The target was a MORN repeat-containing protein from Archangiaceae.

Target sequence: MTSCKSNEGSGASSHHLSDGSSSFPRNQEPVMTVLPCVHFDELELVVSDDQYMFWKGQPFTGIAVEFFPDGTLQSEVPHVNGIRHGLVRAWHPSGQLRKESNLWYGGLHGYRREWDEQGHLVAEVLGELGIAIAEKRWDEQGRLIKDWHISPTDNLYSTLQICRKKWGQSAPPL

Starting minibinder sequence: MTLKEFFEQNPNLPITVDRVEYDGKTYYIIKAVNKKDPESEPSVKKATSEEEAIAIIEEIVEEFQ

In silico complex, binder last:
Amino acid sequence: MTSCKSNEGSGASSHHLSDGSSSFPRNQEPVMTVLPCVHFDELELVVSDDQYMFWKGQPFTGIAVEFFPDGTLQSEVPHVNGIRHGLVRAWHPSGQLRKESNLWYGGLHGYRREWDEQGHLVAEVLGELGIAIAEKRWDEQGRLIKDWHISPTDNLYSTLQICRKKWGQSAPPL
Amino acid sequence: MTLKEFFEQNPNLPITVDRVEYDGKTYYIIKAVNKKDPESEPSVKKATSEEEAIAIIEEIVEEFQ
Repeated sequence: MTSCKSNEGSGASSHHLSDGSSSFPRNQEPVMTVLPCVHFDELELVVSDDQYMFWKGQPFTGIAVEFFPDGTLQSEVPHVNGIRHGLVRAWHPSGQLRKESNLWYGGLHGYRREWDEQGHLVAEVLGELGIAIAEKRWDEQGRLIKDWHISPTDNLYSTLQICRKKWGQSAPPL
Repeated sequence: MTLKEFFEQNPNLPITVDRVEYDGKTYYIIKAVNKKDPESEPSVKKATSEEEAIAIIEEIVEEFQ
């Protein structure tokens, strides 16, 4: 599930989902070779034991997209069974990549990277189960201007430990 | 007010709460998504009581407006 512009990638649309705790069954459908690309405005938020995006009355599996007014692609947000999951990508109006985020069942799990319009990396955030645990930022000259890591004294640290207890066995290694 | 009563009075909020037992204590993990931002990552917050959880949720809902 890598891009709305390509429906031809063999195996690209079929990911075996890990053991995330979702009210919707994982991996119960036949192998899907083509996933729908739909505008984000076509999705409806339905909240129960989790937050699910629905399309045509069903939990959405596919790629939600937004476009700039001139029709160029603004963002791609993959979903599995109604939950944002996989590689989120967004672009500048110029068509240059602006952001990539790795989501695991709705939360940042892995890196979010952000680039300026010249293609320079300006931010790199490492997340675990939706909790930011490290962040680097660079200025226009490529100088490191922020280098933060979570510490045991941060309020987020206890949140991370609790999330690890609840969801850590299901999530892939970072 | 309990979380159950709160959500009965406020259906369809883009908020979920997981109750988690950790180290002998009960925690409430609050997840929210900003429906106005397609690229937003759901936020994760922690509360140690239902009262605190409700206060956090109310603040989040205000921010989404």

All structures and effects described here were computed, so each outcome reflects a prediction and not an experiment.

In this binder, K35V+S40A was predicted to boost binding. Both positions lay in a binder loop. Val35 rested against target Leu45 as the lysine had, while Ala40 kept a backbone hydrogen bond to target Arg84 and gave up the one made by the serine side chain. These contacts did not explain the gain, and neither change was tested alone. Both were carried forward.

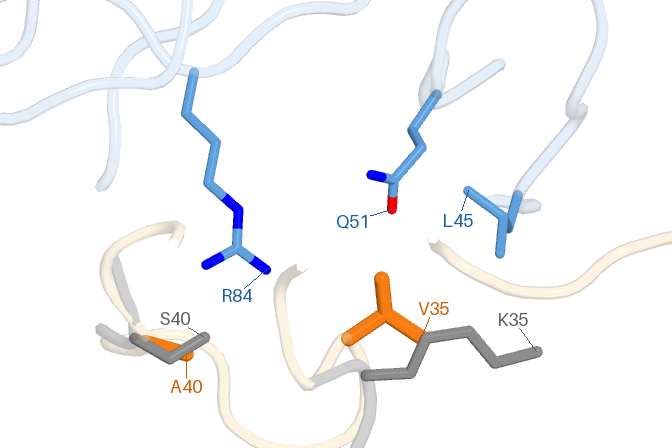
K35V+S40A near target Leu45, Gln51 and Arg84, with old side chains in gray, new ones in orange and target residues in blue. Here and below, any dashes link polar atoms that lie close in one sampled model; the description keeps to bonds found in a majority of the models.

Y22D was a large predicted loss for binding. On the binder's first strand, Tyr22 had lain against Gln161, Ile162 and Lys165 of a target helix. Aspartate still touched Ile162 and formed a salt bridge with Lys165, but the binder shifted and neighboring strand contacts disappeared. A charge pair was apparently a poor substitute for the ring's broad surface.

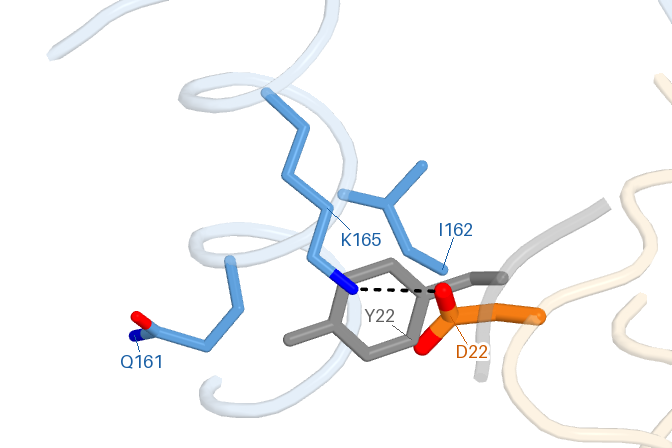
Y22D beside target Gln161, Ile162 and Lys165.

N12G seemed to leave predicted affinity about where it was. Binder Asn12, in a loop, had only grazed target Leu45 and Val47, and glycine still grazed Val47, so there was probably little to lose. The change was not kept.

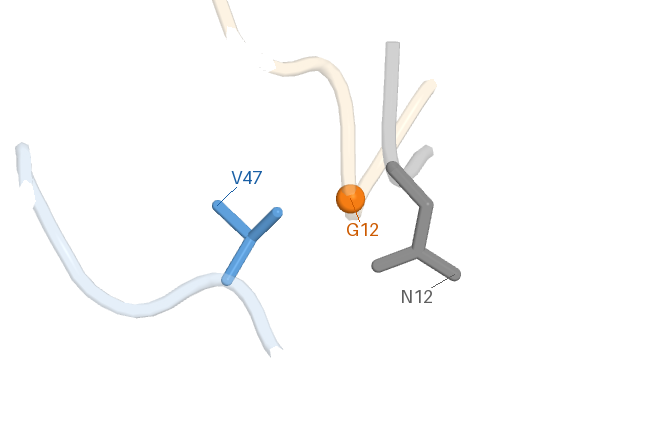
N12G with target Val47.

The P14D+D37A variant lost much of its predicted affinity. Of these two binder loop positions, Asp14 touched target Gln51 without the backbone hydrogen bond that Pro14 had made, while residue 37 remained at the fringe of target Arg84. Binder Lys31 also lost its backbone bond to Gln51. Disruption around that glutamine may have mattered, although the two changes could not be separated.

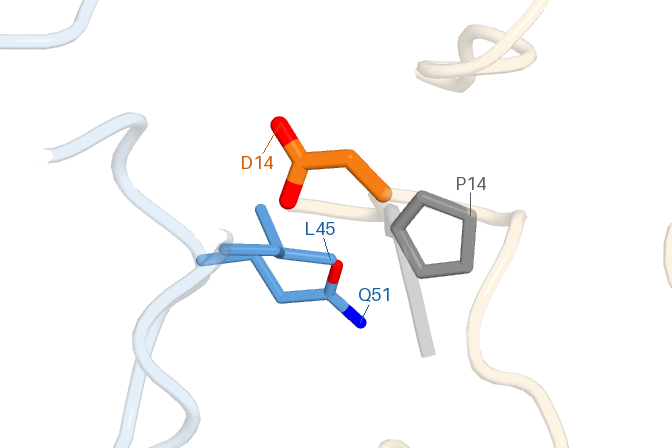
P14D near target Leu45 and Gln51.

The computed effect of K31F+V33L on binding was unfavorable. On the binder's second strand, Phe31 preserved the lysine's contact with target Trp167 but not its backbone hydrogen bond to target Gln51. In the following loop, Leu33 settled against target Arg84, which valine had scarcely reached. This variant alone could not show which change was responsible.

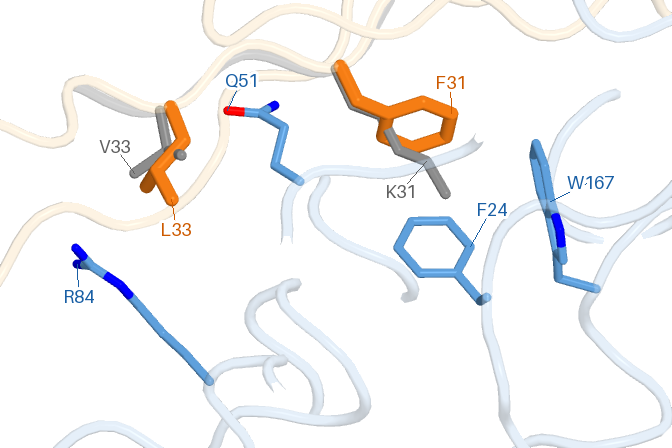
K31F+V33L among target Phe24, Gln51, Arg84 and Trp167.

When the binder took on N12R+E41N, the predicted result was a loss of binding. Binder residue 12 remained peripheral. In the binder's loop, Glu41 had hydrogen-bonded to target Ser101, touched Leu103 and formed a salt bridge with Arg112, whereas asparagine hydrogen-bonded to target Lys99 and Arg112. Removing a negative charge beside these basic residues was a plausible cause, though it was not isolated.

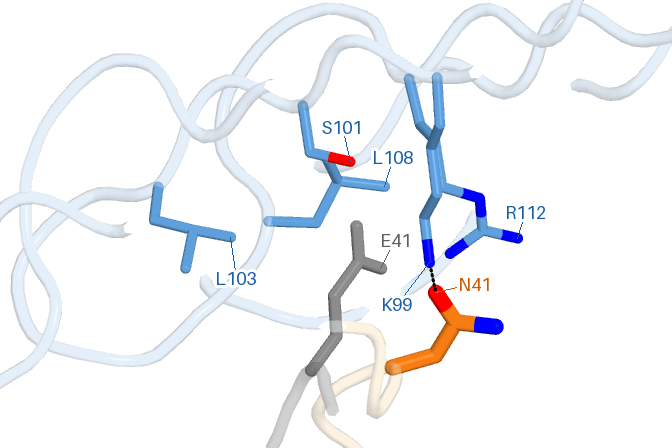
E41N with target Lys99, Ser101, Leu103 and Arg112.

In this binder, A40Q reduced predicted binding. Ala40 had held the loop to target Arg84 through a backbone hydrogen bond. Glutamine lost that bond and only brushed target Lys99, and binder Val35 parted from target Leu45. Since serine and alanine both supported the bond, the loop probably needed a small residue here.

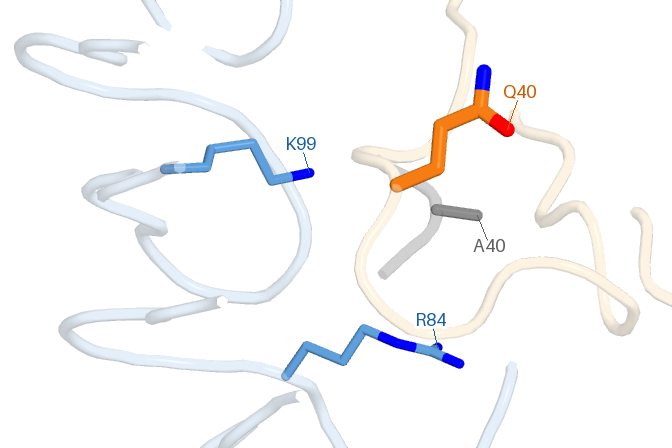
A40Q near target Arg84 and Lys99.

A32K+E41R was a severe loss for modelled binding. Residue 32, on the binder's second strand, had little target contact in either form. Binder Arg41, however, replaced a salt bridge with a positive charge close to target Arg112 and Arg137, and the binder shifted. Repulsion was a likely contributor, consistent with the variant containing E41N, but both results involved a second change.

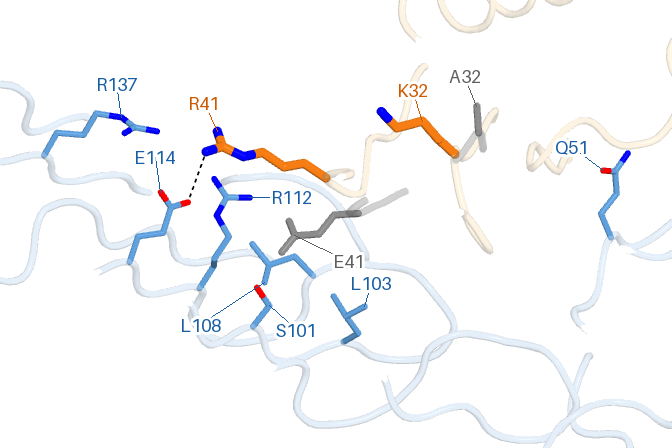
A32K+E41R with target Gln51, Ser101, Arg112 and Arg137.

P14L+P38F appeared to leave predicted affinity far lower. Binder Pro14 had bonded through the backbone to target Gln51, and Pro38 had sat against target Phe40 and Glu66. The binder now adopted a different placement, with its Leu14 on target Trp104, Tyr105 and Trp167 and its Phe38 on target Asn81. One or both prolines may have held the loops in a shape suited to the original site.

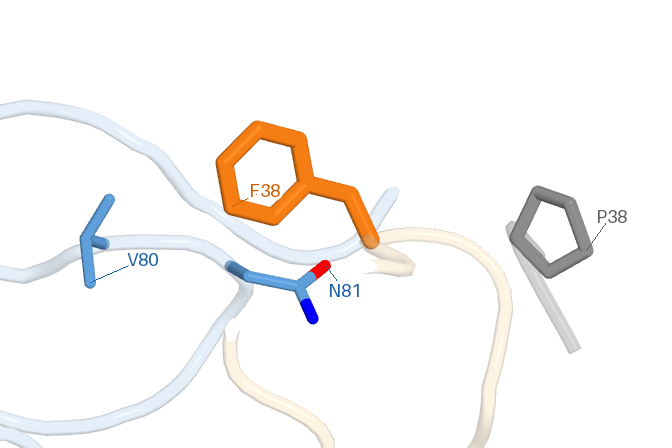
P38F near target Val80 and Asn81, with the old binder superimposed on the new pose.

The V20F variant suffered a large drop in predicted affinity. On the first strand, phenylalanine touched target Ile162 and Lys166 just as valine had, but the binder moved, separating its Asp18 from target Trp167 and its Glu21 and Tyr22 from target Lys165. The ring was probably too bulky for the strand to lie properly along the helix.

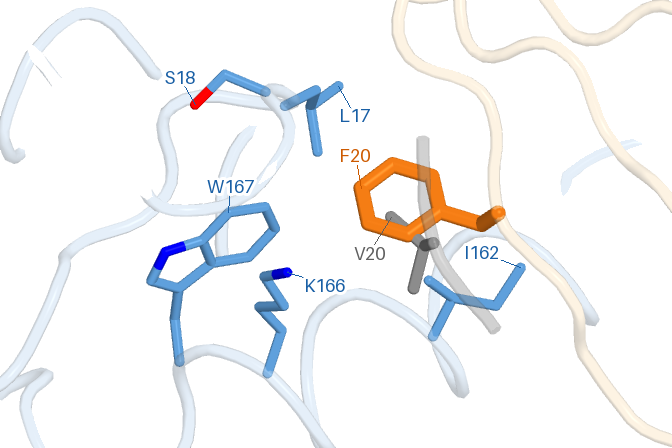
V20F beside target Ile162, Lys166 and Trp167.

The computed effect of V33L alone was essentially null, and it was not retained. Unlike the loosely engaged valine, binder Leu33 leaned on target Arg84 and made a backbone hydrogen bond to target Gln51, without evident benefit. This pointed to K31F as the likely source of the earlier loss with K31F+V33L.

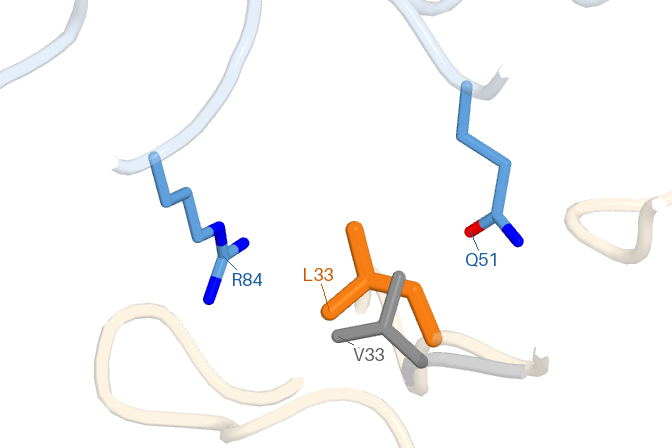
V33L with target Gln51 and Arg84.

When the binder took on E39D, the prediction was for little change in binding. The shorter loop residue kept the salt bridges to target Arg98 and Lys99 while exchanging contact with target Ser75 for Ala90. Charge thus seemed to matter more than length, and the best design so far retained glutamate.

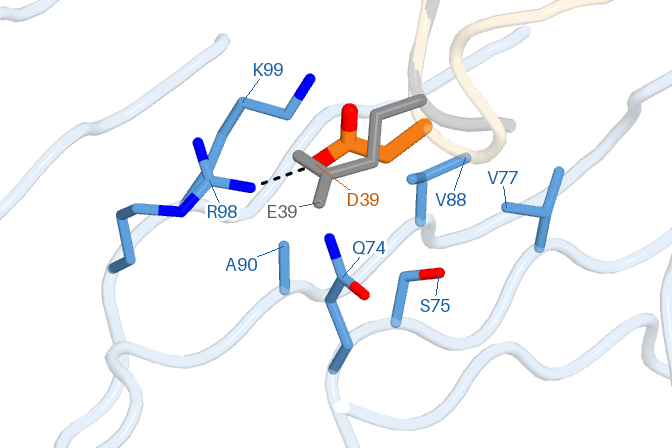
E39D among target Ser75, Ala90, Arg98 and Lys99.

In this binder, V20I sharply reduced predicted binding. Isoleucine kept the contacts with target Ile162 and Lys166 and also reached Trp167, but binder Ile29 and Lys31 lost their hold on that tryptophan. Together with V20F, this suggested a tightly fitted site where even one extra carbon disturbed the surrounding packing.

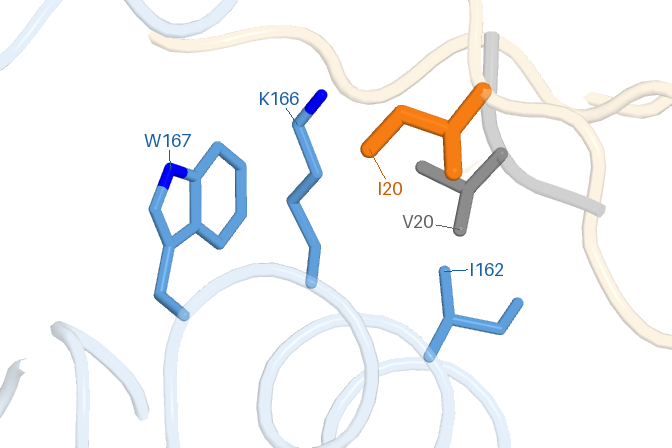
V20I beside target Ile162, Lys166 and Trp167.

P42I was a predicted gain for binding. Binder Pro42 had rested on Gly106 in a target loop, and isoleucine kept that contact while adding a hydrogen bond between the two backbones. Proline lacks an amide hydrogen, so supplying one plausibly explained the gain, even though binder Lys31, Pro38 and Glu39 lost backbone bonds to the target. This loop change joined K35V+S40A in the best design so far.

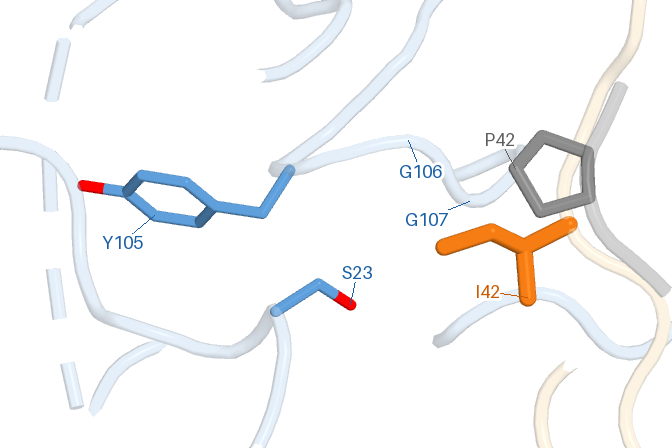
P42I near target Tyr105, Gly106 and Gly107.

I42H seemed to leave modelled affinity roughly unchanged. Histidine preserved both the packing and the backbone bond with target Gly106. That such different side chains performed alike supported the idea that the backbone mattered most at this position. Isoleucine was retained.

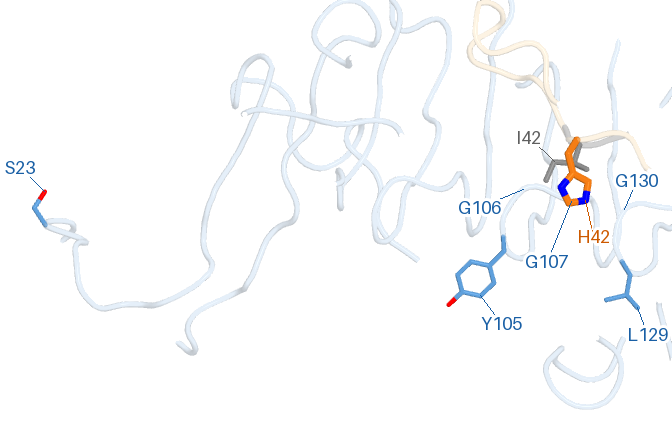
I42H with target Tyr105, Gly106, Gly107 and Leu129.

The E21Y variant kept about the same predicted affinity. At this first-strand position, glutamate and tyrosine both made a backbone hydrogen bond to target Lys165, an interaction that presumably depended little on the binder's side chain. The change was not adopted.

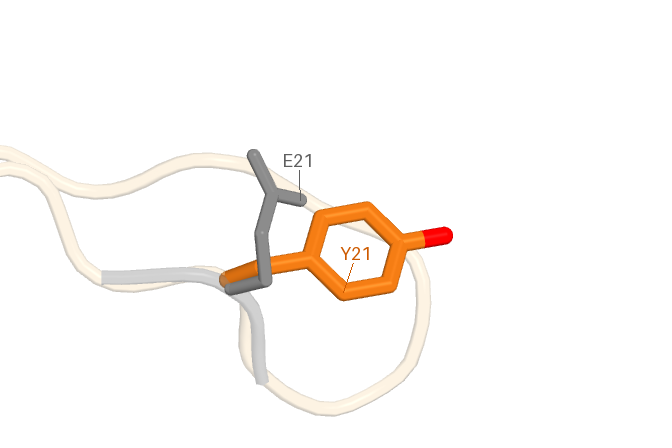
E21Y, with no target residue near enough to be shown.

The computed effect of K46I on binding was unfavorable. On the binder's third strand, Lys46 had lain against target Thr159 and Ile162 while hydrogen-bonding to Ser158. Isoleucine preserved the packing but could not supply the bond, suggesting that the site suited a long side chain with a polar tip.

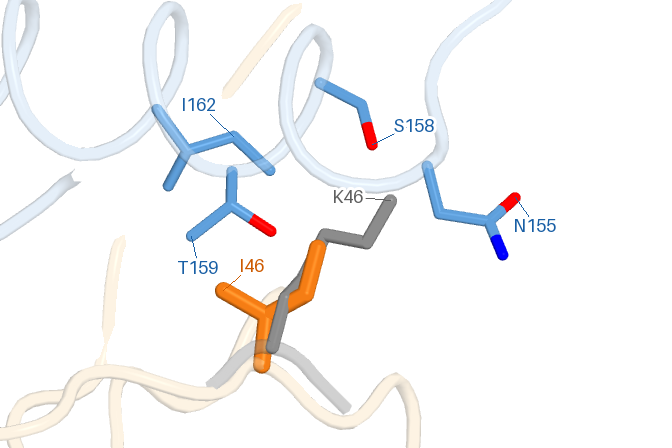
K46I beside target Asn155, Ser158, Thr159 and Ile162.

When the binder took on D37P, the expected result was weaker binding. In the best design so far, Asp37 made a backbone hydrogen bond to target Arg84, which proline hardly touched. Neighboring binder residues gained bonds to that arginine, but binder Glu39 lost its salt bridge to target Lys99. Replacing the aspartate may therefore have unsettled the loop, a reading also compatible with P14D+D37A.

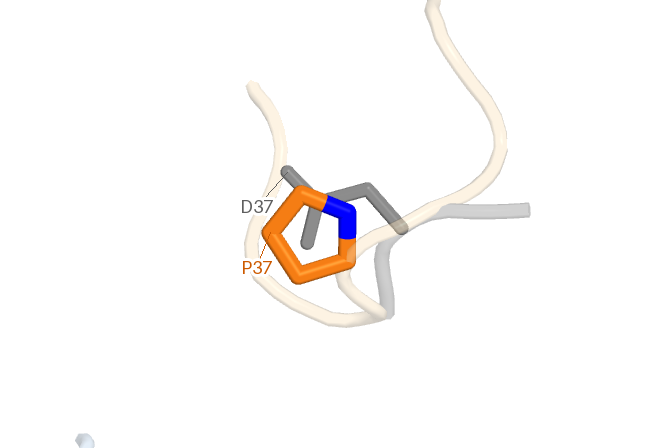
D37P, with no target residue within drawing range.

The best design overall carried K35V+S40A+P42I. It was predicted to bind far better than the starting design, with a confidently modelled interface.

Final sequence: MTLKEFFEQNPNLPITVDRVEYDGKTYYIIKAVNVKDPEAEISVKKATSEEEAIAIIEEIVEEFQ

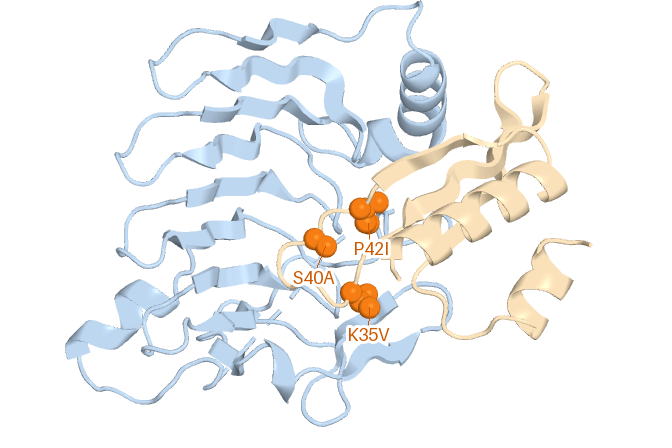
The final complex, with the target in pale blue, the binder in pale orange and the side chains changed by K35V+S40A+P42I as orange spheres.

The predictions favored a binder that combined close packing on the target's helix with an acidic loop against its basic residues. Around target Ile162 and Trp167, they preferred a compact valine at binder position 20, a broad aromatic ring at 22 and a lysine able to both pack and hydrogen-bond at 46. Binder Lys31 also appeared worth keeping, while Tyr27, Ile29 and Val44 provided hydrophobic contacts that were never tested by substitution.

In the binder's loop, the predictions accepted either acid at 39, facing target Arg98 and Lys99, and probably favored glutamate at 41, facing target Arg112. They favored a small residue at 40, with alanine helping in combination with Val35, and a residue at 42 whose backbone could bond to target Gly106. They disfavored extra bulk at binder positions 20 and 40, aspartate at 22, isoleucine at 46, proline at 37 or 42 and the joint replacement of Pro14 and Pro38, as well as, less certainly, a neutral or positive residue at 41.